# Designing a nanobody against a NifU-like protein

The target is a NifU-like protein from Bacillota.

Target sequence: MENIDIIQQIKDTLDKIRPFIVRDGGDIEFSRFDEKSGIVYIKFLGACVGCGMIDDTLSLGISTILQEEVPGVTKVEIDPDSIPPAINDFNFEDLN

Starting nanobody, numbered sequentially along the chain: QVKLEESGGGLVQAGGSLRLSCAASERISSFAPIAWFRQAPGAEREFVAVIISGFDPTYYADSVKGRFTISRDNAKVTVYLQMNNLKREDTAVYFCAVLSESGPLRSAEAYDYWGQGTQVTVSS

The predicted pose of the binder on its target:
Amino acid sequence: MENIDIIQQIKDTLDKIRPFIVRDGGDIEFSRFDEKSGIVYIKFLGACVGCGMIDDTLSLGISTILQEEVPGVTKVEIDPDSIPPAINDFNFEDLN
Amino acid sequence: QVKLEESGGGLVQAGGSLRLSCAASERISSFAPIAWFRQAPGAEREFVAVIISGFDPTYYADSVKGRFTISRDNAKVTVYLQMNNLKREDTAVYFCAVLSESGPLRSAEAYDYWGQGTQVTVSS
Repeated sequence: MENIDIIQQIKDTLDKIRPFIVRDGGDIEFSRFDEKSGIVYIKFLGACVGCGMIDDTLSLGISTILQEEVPGVTKVEIDPDSIPPAINDFNFEDLN
Repeated sequence: QVKLEESGGGLVQAGGSLRLSCAASERISSFAPIAWFRQAPGAEREFVAVIISGFDPTYYADSVKGRFTISRDNAKVTVYLQMNNLKREDTAVYFCAVLSESGPLRSAEAYDYWGQGTQVTVSS
């Protein structure tokens, strides 16, 4: 069943992980779950979101824990809507 | 490149204990899963335990739960497997491995870096 329960399991698992991320000055937040692909989308928050606090190894650790704890999860991705506008979309000349 | 080296294997009587060590040639991220697998003669590699020390979880195969403990030295590049109450069925070559891309923690095929293995033999 789908369940309300899989999303709650994802949130419960992220809550177990959250203290370790908050300790380092960041935070994480559930964004959405794509039931067809099994992909969980998360947002990384905090003072240093754009300066490299988030790396592939951190995402790897979160992804493997979610896959182990929540049947049906296949991967974790960062929600593209939560990523600050890329420098490519950002015109420096318009800003000065 | 990461190089892994297991040690601590040997011959032990049933009911005894051994502690295996896995040393890495360089620091491995606390968020990278590090696991022990074992392979008995004629069998495929079998998951034993995994640690992801940056987030605190450890996971174990049902066959070793309560008898084996995986741990990591906070200051070093060493992972340990404490094996208590050993049984004849625990006889195998034990390998440590590191997972560097997302994949199932319990599948040997997901792991990218492997040590050479250390033999554990449990006699009756």

All structures and binding effects described here come from computation, not measurement.

## 1. What does S102Q do?

S102Q is predicted to stabilize the complex, and this candidate becomes the incumbent. In the binder's CDR3, serine hydrogen-bonds to target S63 and Q67. Glutamine keeps the S63 bond, adds one to the backbone of target V76, and packs against target L60, S63 and K75, while the backbone of binder G103 takes over bonding to Q67. The longer reach probably explains the gain.

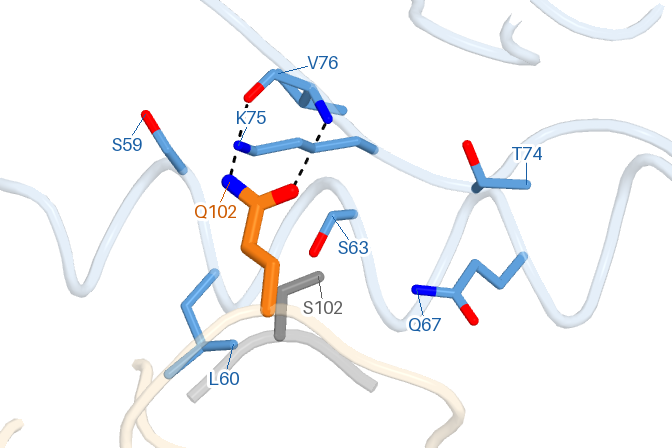
S102Q near target L60, S63, Q67, K75 and V76, with the old side chain gray, the new one orange and target residues blue. Here and below, any dashes link polar atoms that lie close in one sampled model; the text counts only contacts that most of the models share.

## 2. How does S29V/F31L fare?

Predicted affinity is lower, so the incumbent stays. In CDR1, S29 rests on target T57, and F31 on T57 and L58. Neither replacement can be placed reliably, so the contacts cannot show which change is responsible.

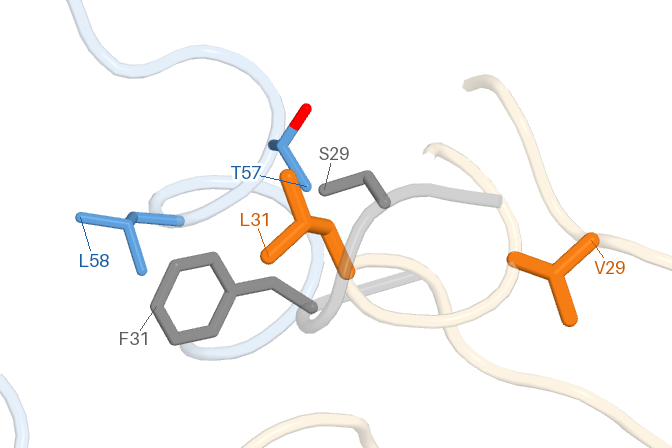
S29V/F31L beside target T57 and L58.

## 3. What happens with P33S?

The change is computed to be unfavorable and is dropped. This CDR1 proline lies against target L60 and T64, whereas serine makes no lasting contact. Binder L99 picks up T64, but G103 loses its bond to target Q67. A small polar side chain seems a poor substitute for the ring's nonpolar surface.

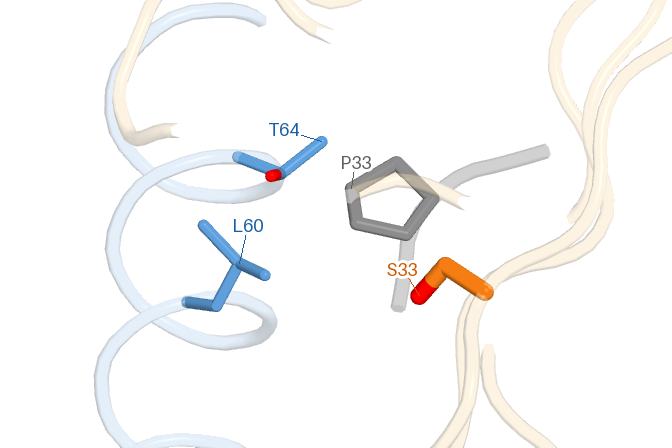
P33S beside target L60 and T64.

## 4. What is the effect of E101Q?

Predicted affinity is about the same, and the incumbent stands. Both glutamate and glutamine at this CDR3 position only graze target L60, which suggests that the charge matters little here.

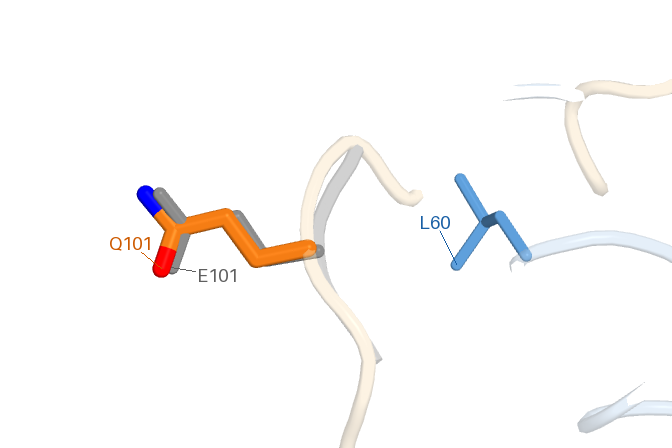
E101Q near target L60.

## 5. What comes of F55L?

F55L is computed to be favorable and is carried forward. In CDR2, phenylalanine occupies a hydrophobic patch formed by target helix residues I17, F20, L58, G61, I62 and I65. Leucine covers much the same patch, exchanging F20 for I21. A smaller, flexible side chain may fit more comfortably, enough to offset binder I52 leaving target T64 and binder G103 losing its bond to target Q67.

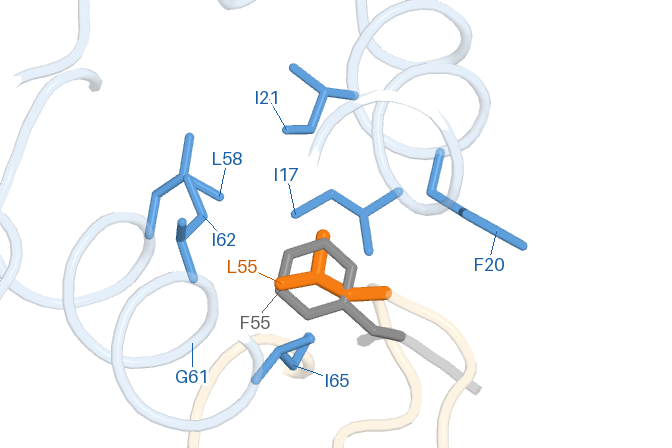
F55L among target I17, F20, I21, L58, G61, I62 and I65.

## 6. How does P57V/E101Q compare?

Predicted affinity is higher, and both changes join the incumbent. Valine in CDR2 meets target I65 as proline does, Q101 still only brushes target L60, and binder I52 gains contact with I65. Since E101Q alone is neutral in an earlier candidate, P57V is the likelier cause, perhaps by letting the loop settle differently.

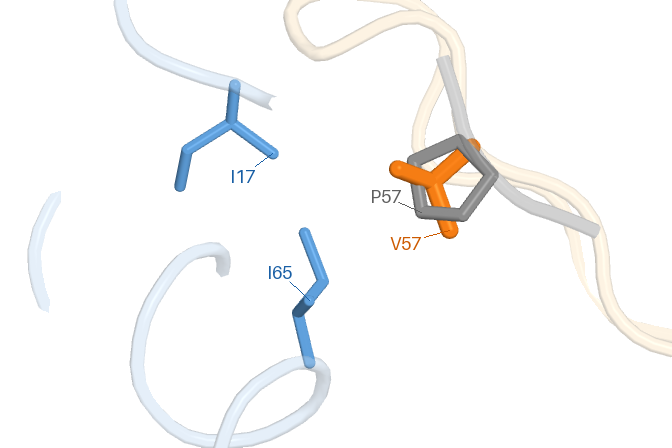
P57V near target I17 and I65.

## 7. What does F31I/P33K do?

The pair is predicted to destabilize the complex greatly and is discarded. Binder F31 and P33 cover target T57, L58, L60 and T64, and neither replacement has a well-defined position. Lysine may be too long and charged for proline's site, but this candidate does not separate the changes.

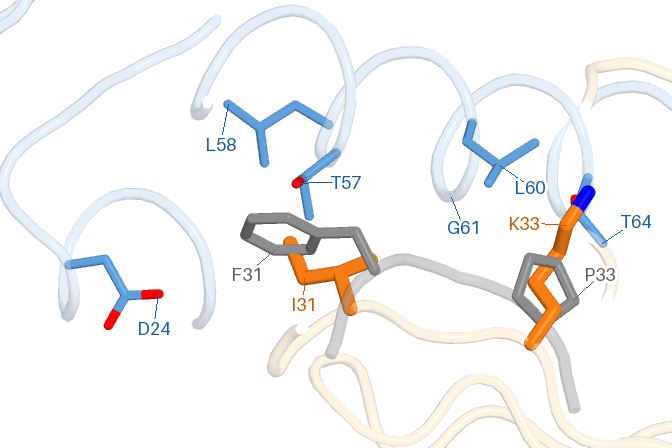
F31I/P33K near target D24, T57, L58, L60, G61 and T64.

## 8. How does P33V fare?

Predicted affinity is lower, so proline stays. Valine retains target T64 but loses L60, while binder I52 gains target G61. Nonpolar character alone appears insufficient, and proline's shape or its restraint on the backbone may also matter.

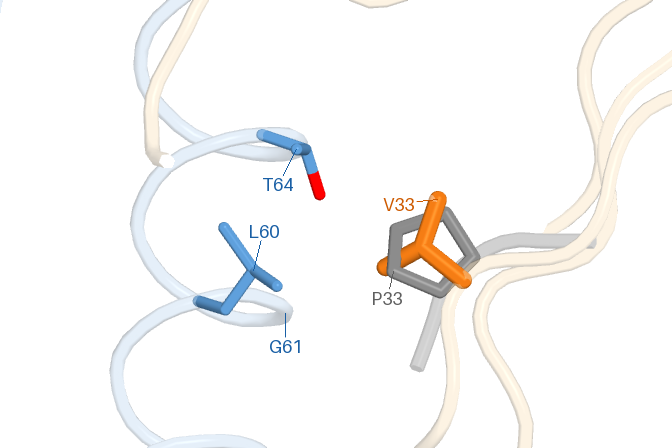
P33V beside target L60, G61 and T64.

## 9. What happens with F31T/D56G?

The pair is computed to be roughly neutral and is not kept. T31 preserves packing against target T57 and L58 and hydrogen-bonds to their backbones, while its own backbone bonds to that of target G61. In CDR2, glycine gives up most of D56's contact with target F20. A gain and a loss may cancel, or both may be small.

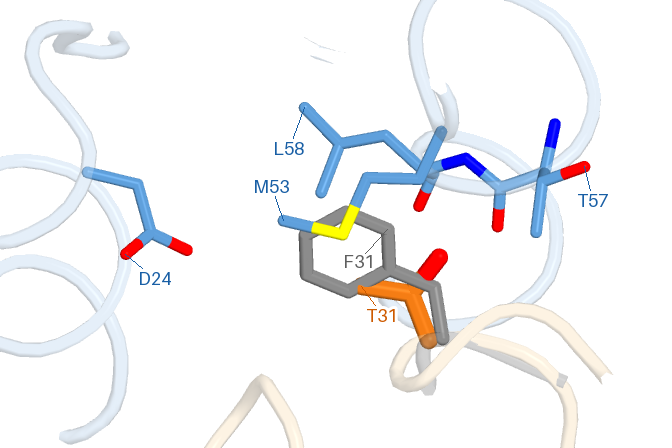
F31T near target D24, M53, T57 and L58.

## 10. What is the effect of L55I/Y59R?

Predicted affinity is much lower, and the incumbent remains. Isoleucine keeps leucine's contacts with target I17, I21 and I65 but loses G61. Also in CDR2, Y59 lies against target E68 and E69 and hydrogen-bonds to E69; arginine replaces all this with a salt bridge to E69. Binder R106 gains packing against E68. The cost could come from isoleucine's branching near the backbone, the missing aromatic ring, or both.

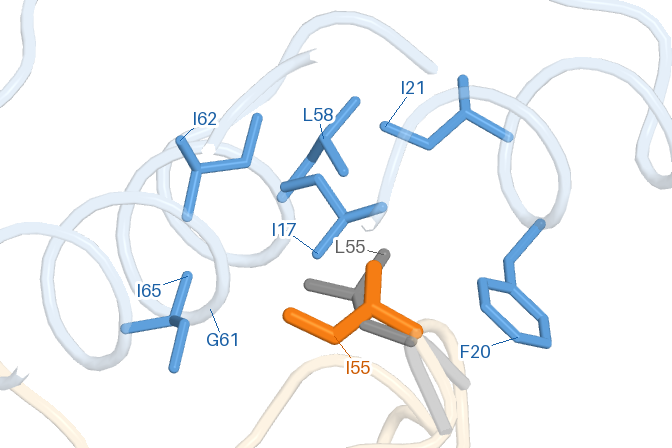
L55I among target I17, I21, G61 and I65.

## 11. How does S29R/L55Y compare?

This candidate is computed to be unfavorable and is set aside. Arginine keeps serine's contact with target T57, adds a hydrogen bond to it and reaches target N96. Tyrosine extends leucine's contacts to target F20, L58 and I62, and bonds to the L58 backbone. These richer contacts do not explain the result, though crowding or burial of polar groups might.

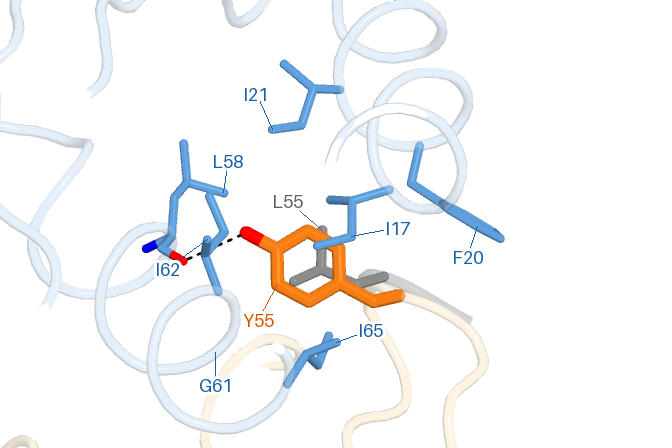
L55Y among target I17, F20, I21, L58, G61, I62 and I65.

## 12. What comes of P33R?

P33R is predicted to destabilize the complex strongly and is rejected. Where proline sits against target L60 and T64, arginine's placement is uncertain. A long, charged side chain plausibly cannot be accommodated so close to the target helix.

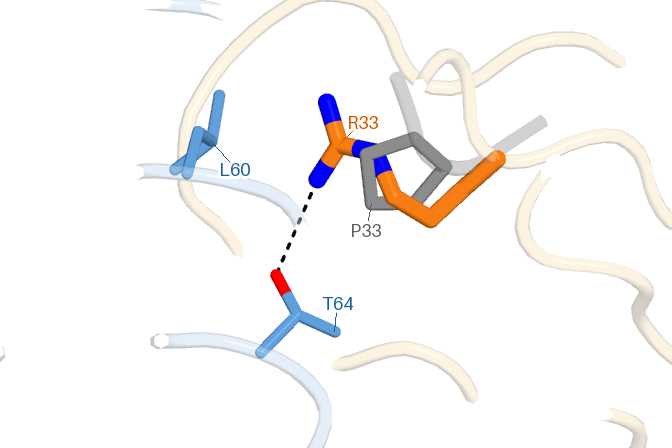
P33R beside target L60 and T64.

## 13. What does F31Y/L105P do?

The pair is predicted to stabilize the complex, making this the new incumbent. Tyrosine keeps the ring against target T57 and L58 and adds a hydrogen bond to target D24. In CDR3, proline retains leucine's contacts with target T64 and E68 and adds Q67.

Elsewhere, binder G103 regains its bond to Q67, binder R106 packs against E68, and target I65 gains binder Y59 while losing I52. The added hydroxyl and a stiffer CDR3 may each help, but neither is tested alone.

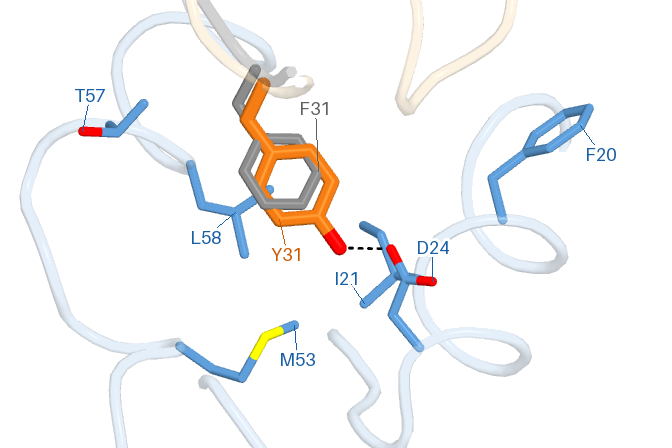
F31Y near target F20, I21, D24, T57 and L58.

## 14. How does P33N fare?

Predicted affinity is far lower, and proline is retained. Asparagine touches and hydrogen-bonds to target T64 but gives up proline's contacts with L60 and G61, while binder I52 regains target I65. The new bond apparently cannot repay the loss of a compact, rigid ring.

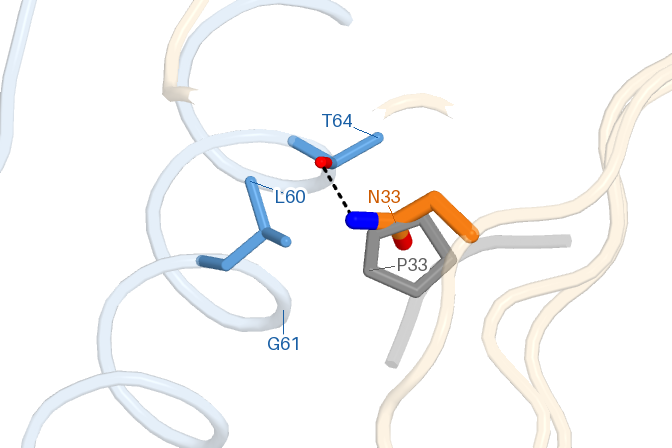
P33N beside target L60, G61 and T64.

## 15. What happens with D56S?

The change is computed to make little difference and is not adopted. Serine rests against target F20 as aspartate does, so this contact seems not to need a negative charge.

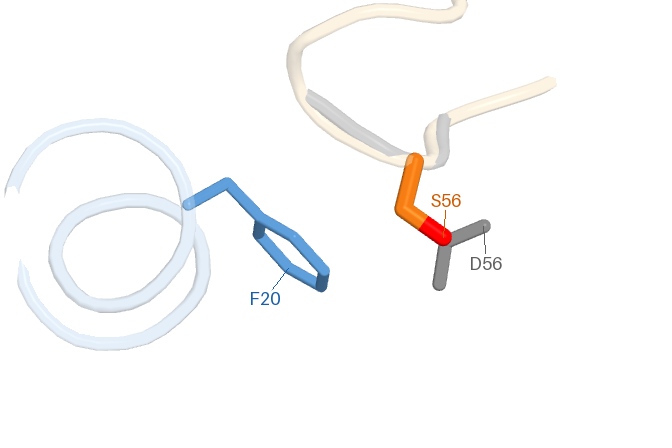
D56S beside target F20.

## 16. What is the effect of S100N?

Predicted affinity is essentially unchanged, leaving the incumbent in place. Either side chain at this CDR3 position only skims target L60, consistent with a minor role at the interface's edge.

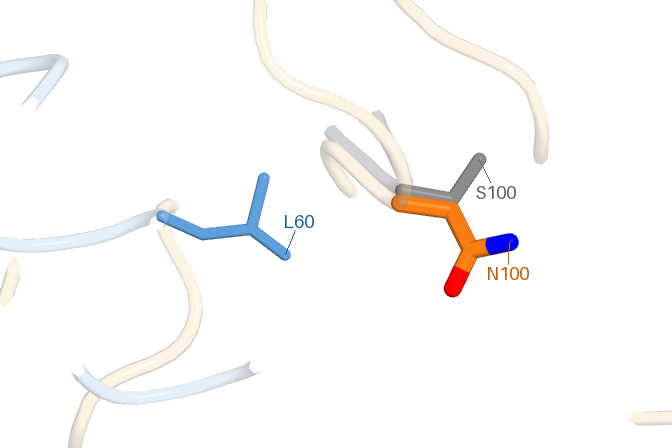
S100N near target L60.

## 17. How does I52F compare?

I52F is computed to be unfavorable, so isoleucine stays. In CDR2, it touches target T64, and phenylalanine reaches G61 and I65 as well. However, binder Y59 loses target I65, binder Q102 loses target K75, and binder G103 no longer bonds to target Q67. The larger ring may make its contacts by displacing other parts of the binder.

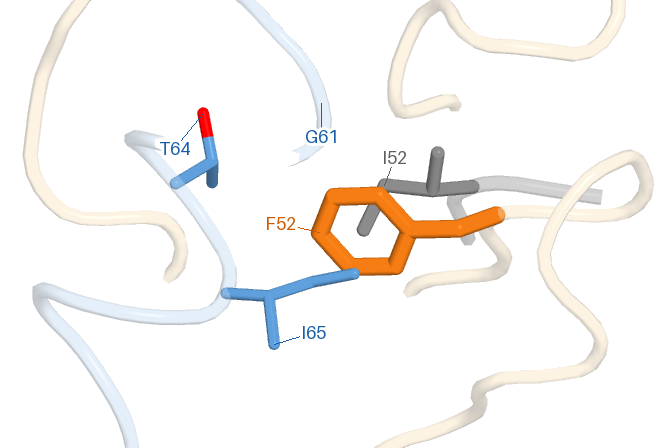
I52F beside target G61, T64 and I65.

## Which design comes out best?

The last incumbent carries F31Y/F55L/P57V/E101Q/S102Q/L105P. Its predicted affinity is far higher than the starting nanobody's, and its interface is modelled with confidence.

Final sequence: QVKLEESGGGLVQAGGSLRLSCAASERISSYAPIAWFRQAPGAEREFVAVIISGLDVTYYADSVKGRFTISRDNAKVTVYLQMNNLKREDTAVYFCAVLSQQGPPRSAEAYDYWGQGTQVTVSS

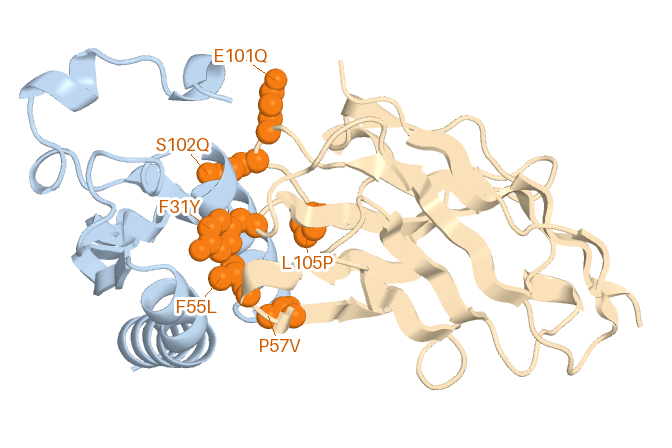
The whole final complex, with the target pale blue, the binder pale orange and side chains that differ from the start as orange spheres.

## What does this target want from a binder?

The predictions favor compact nonpolar side chains against the target's helices. Binder L55 suits the patch around target I17, I21, G61 and I65, supported by binder V57 on I65 and I52 on target T64. The clearest preference is for binder P33 against target L60, G61 and T64, since every replacement tried is computed to be unfavorable.

Around this core, the predictions favor residues that combine packing with polar bonds: binder Y31 with target D24, binder Y59 with target E69, and binder Q102 with target S63 and the V76 backbone. Binder P105, favored together with Y31, lies against target T64, Q67 and E68. The final model also has a salt bridge from binder R106 to E68, and backbone bonds from binder G54 and G103 to target R23 and Q67, respectively, though these positions are never varied. Binder positions 56, 100 and 101 tolerate the modest polar changes tried.

The predictions argue against replacing binder P33 or putting phenylalanine at position 52, and against the pairs S29V/F31L, L55I/Y59R and S29R/L55Y. Extra contacts from a bulkier side chain do not by themselves mean higher predicted affinity.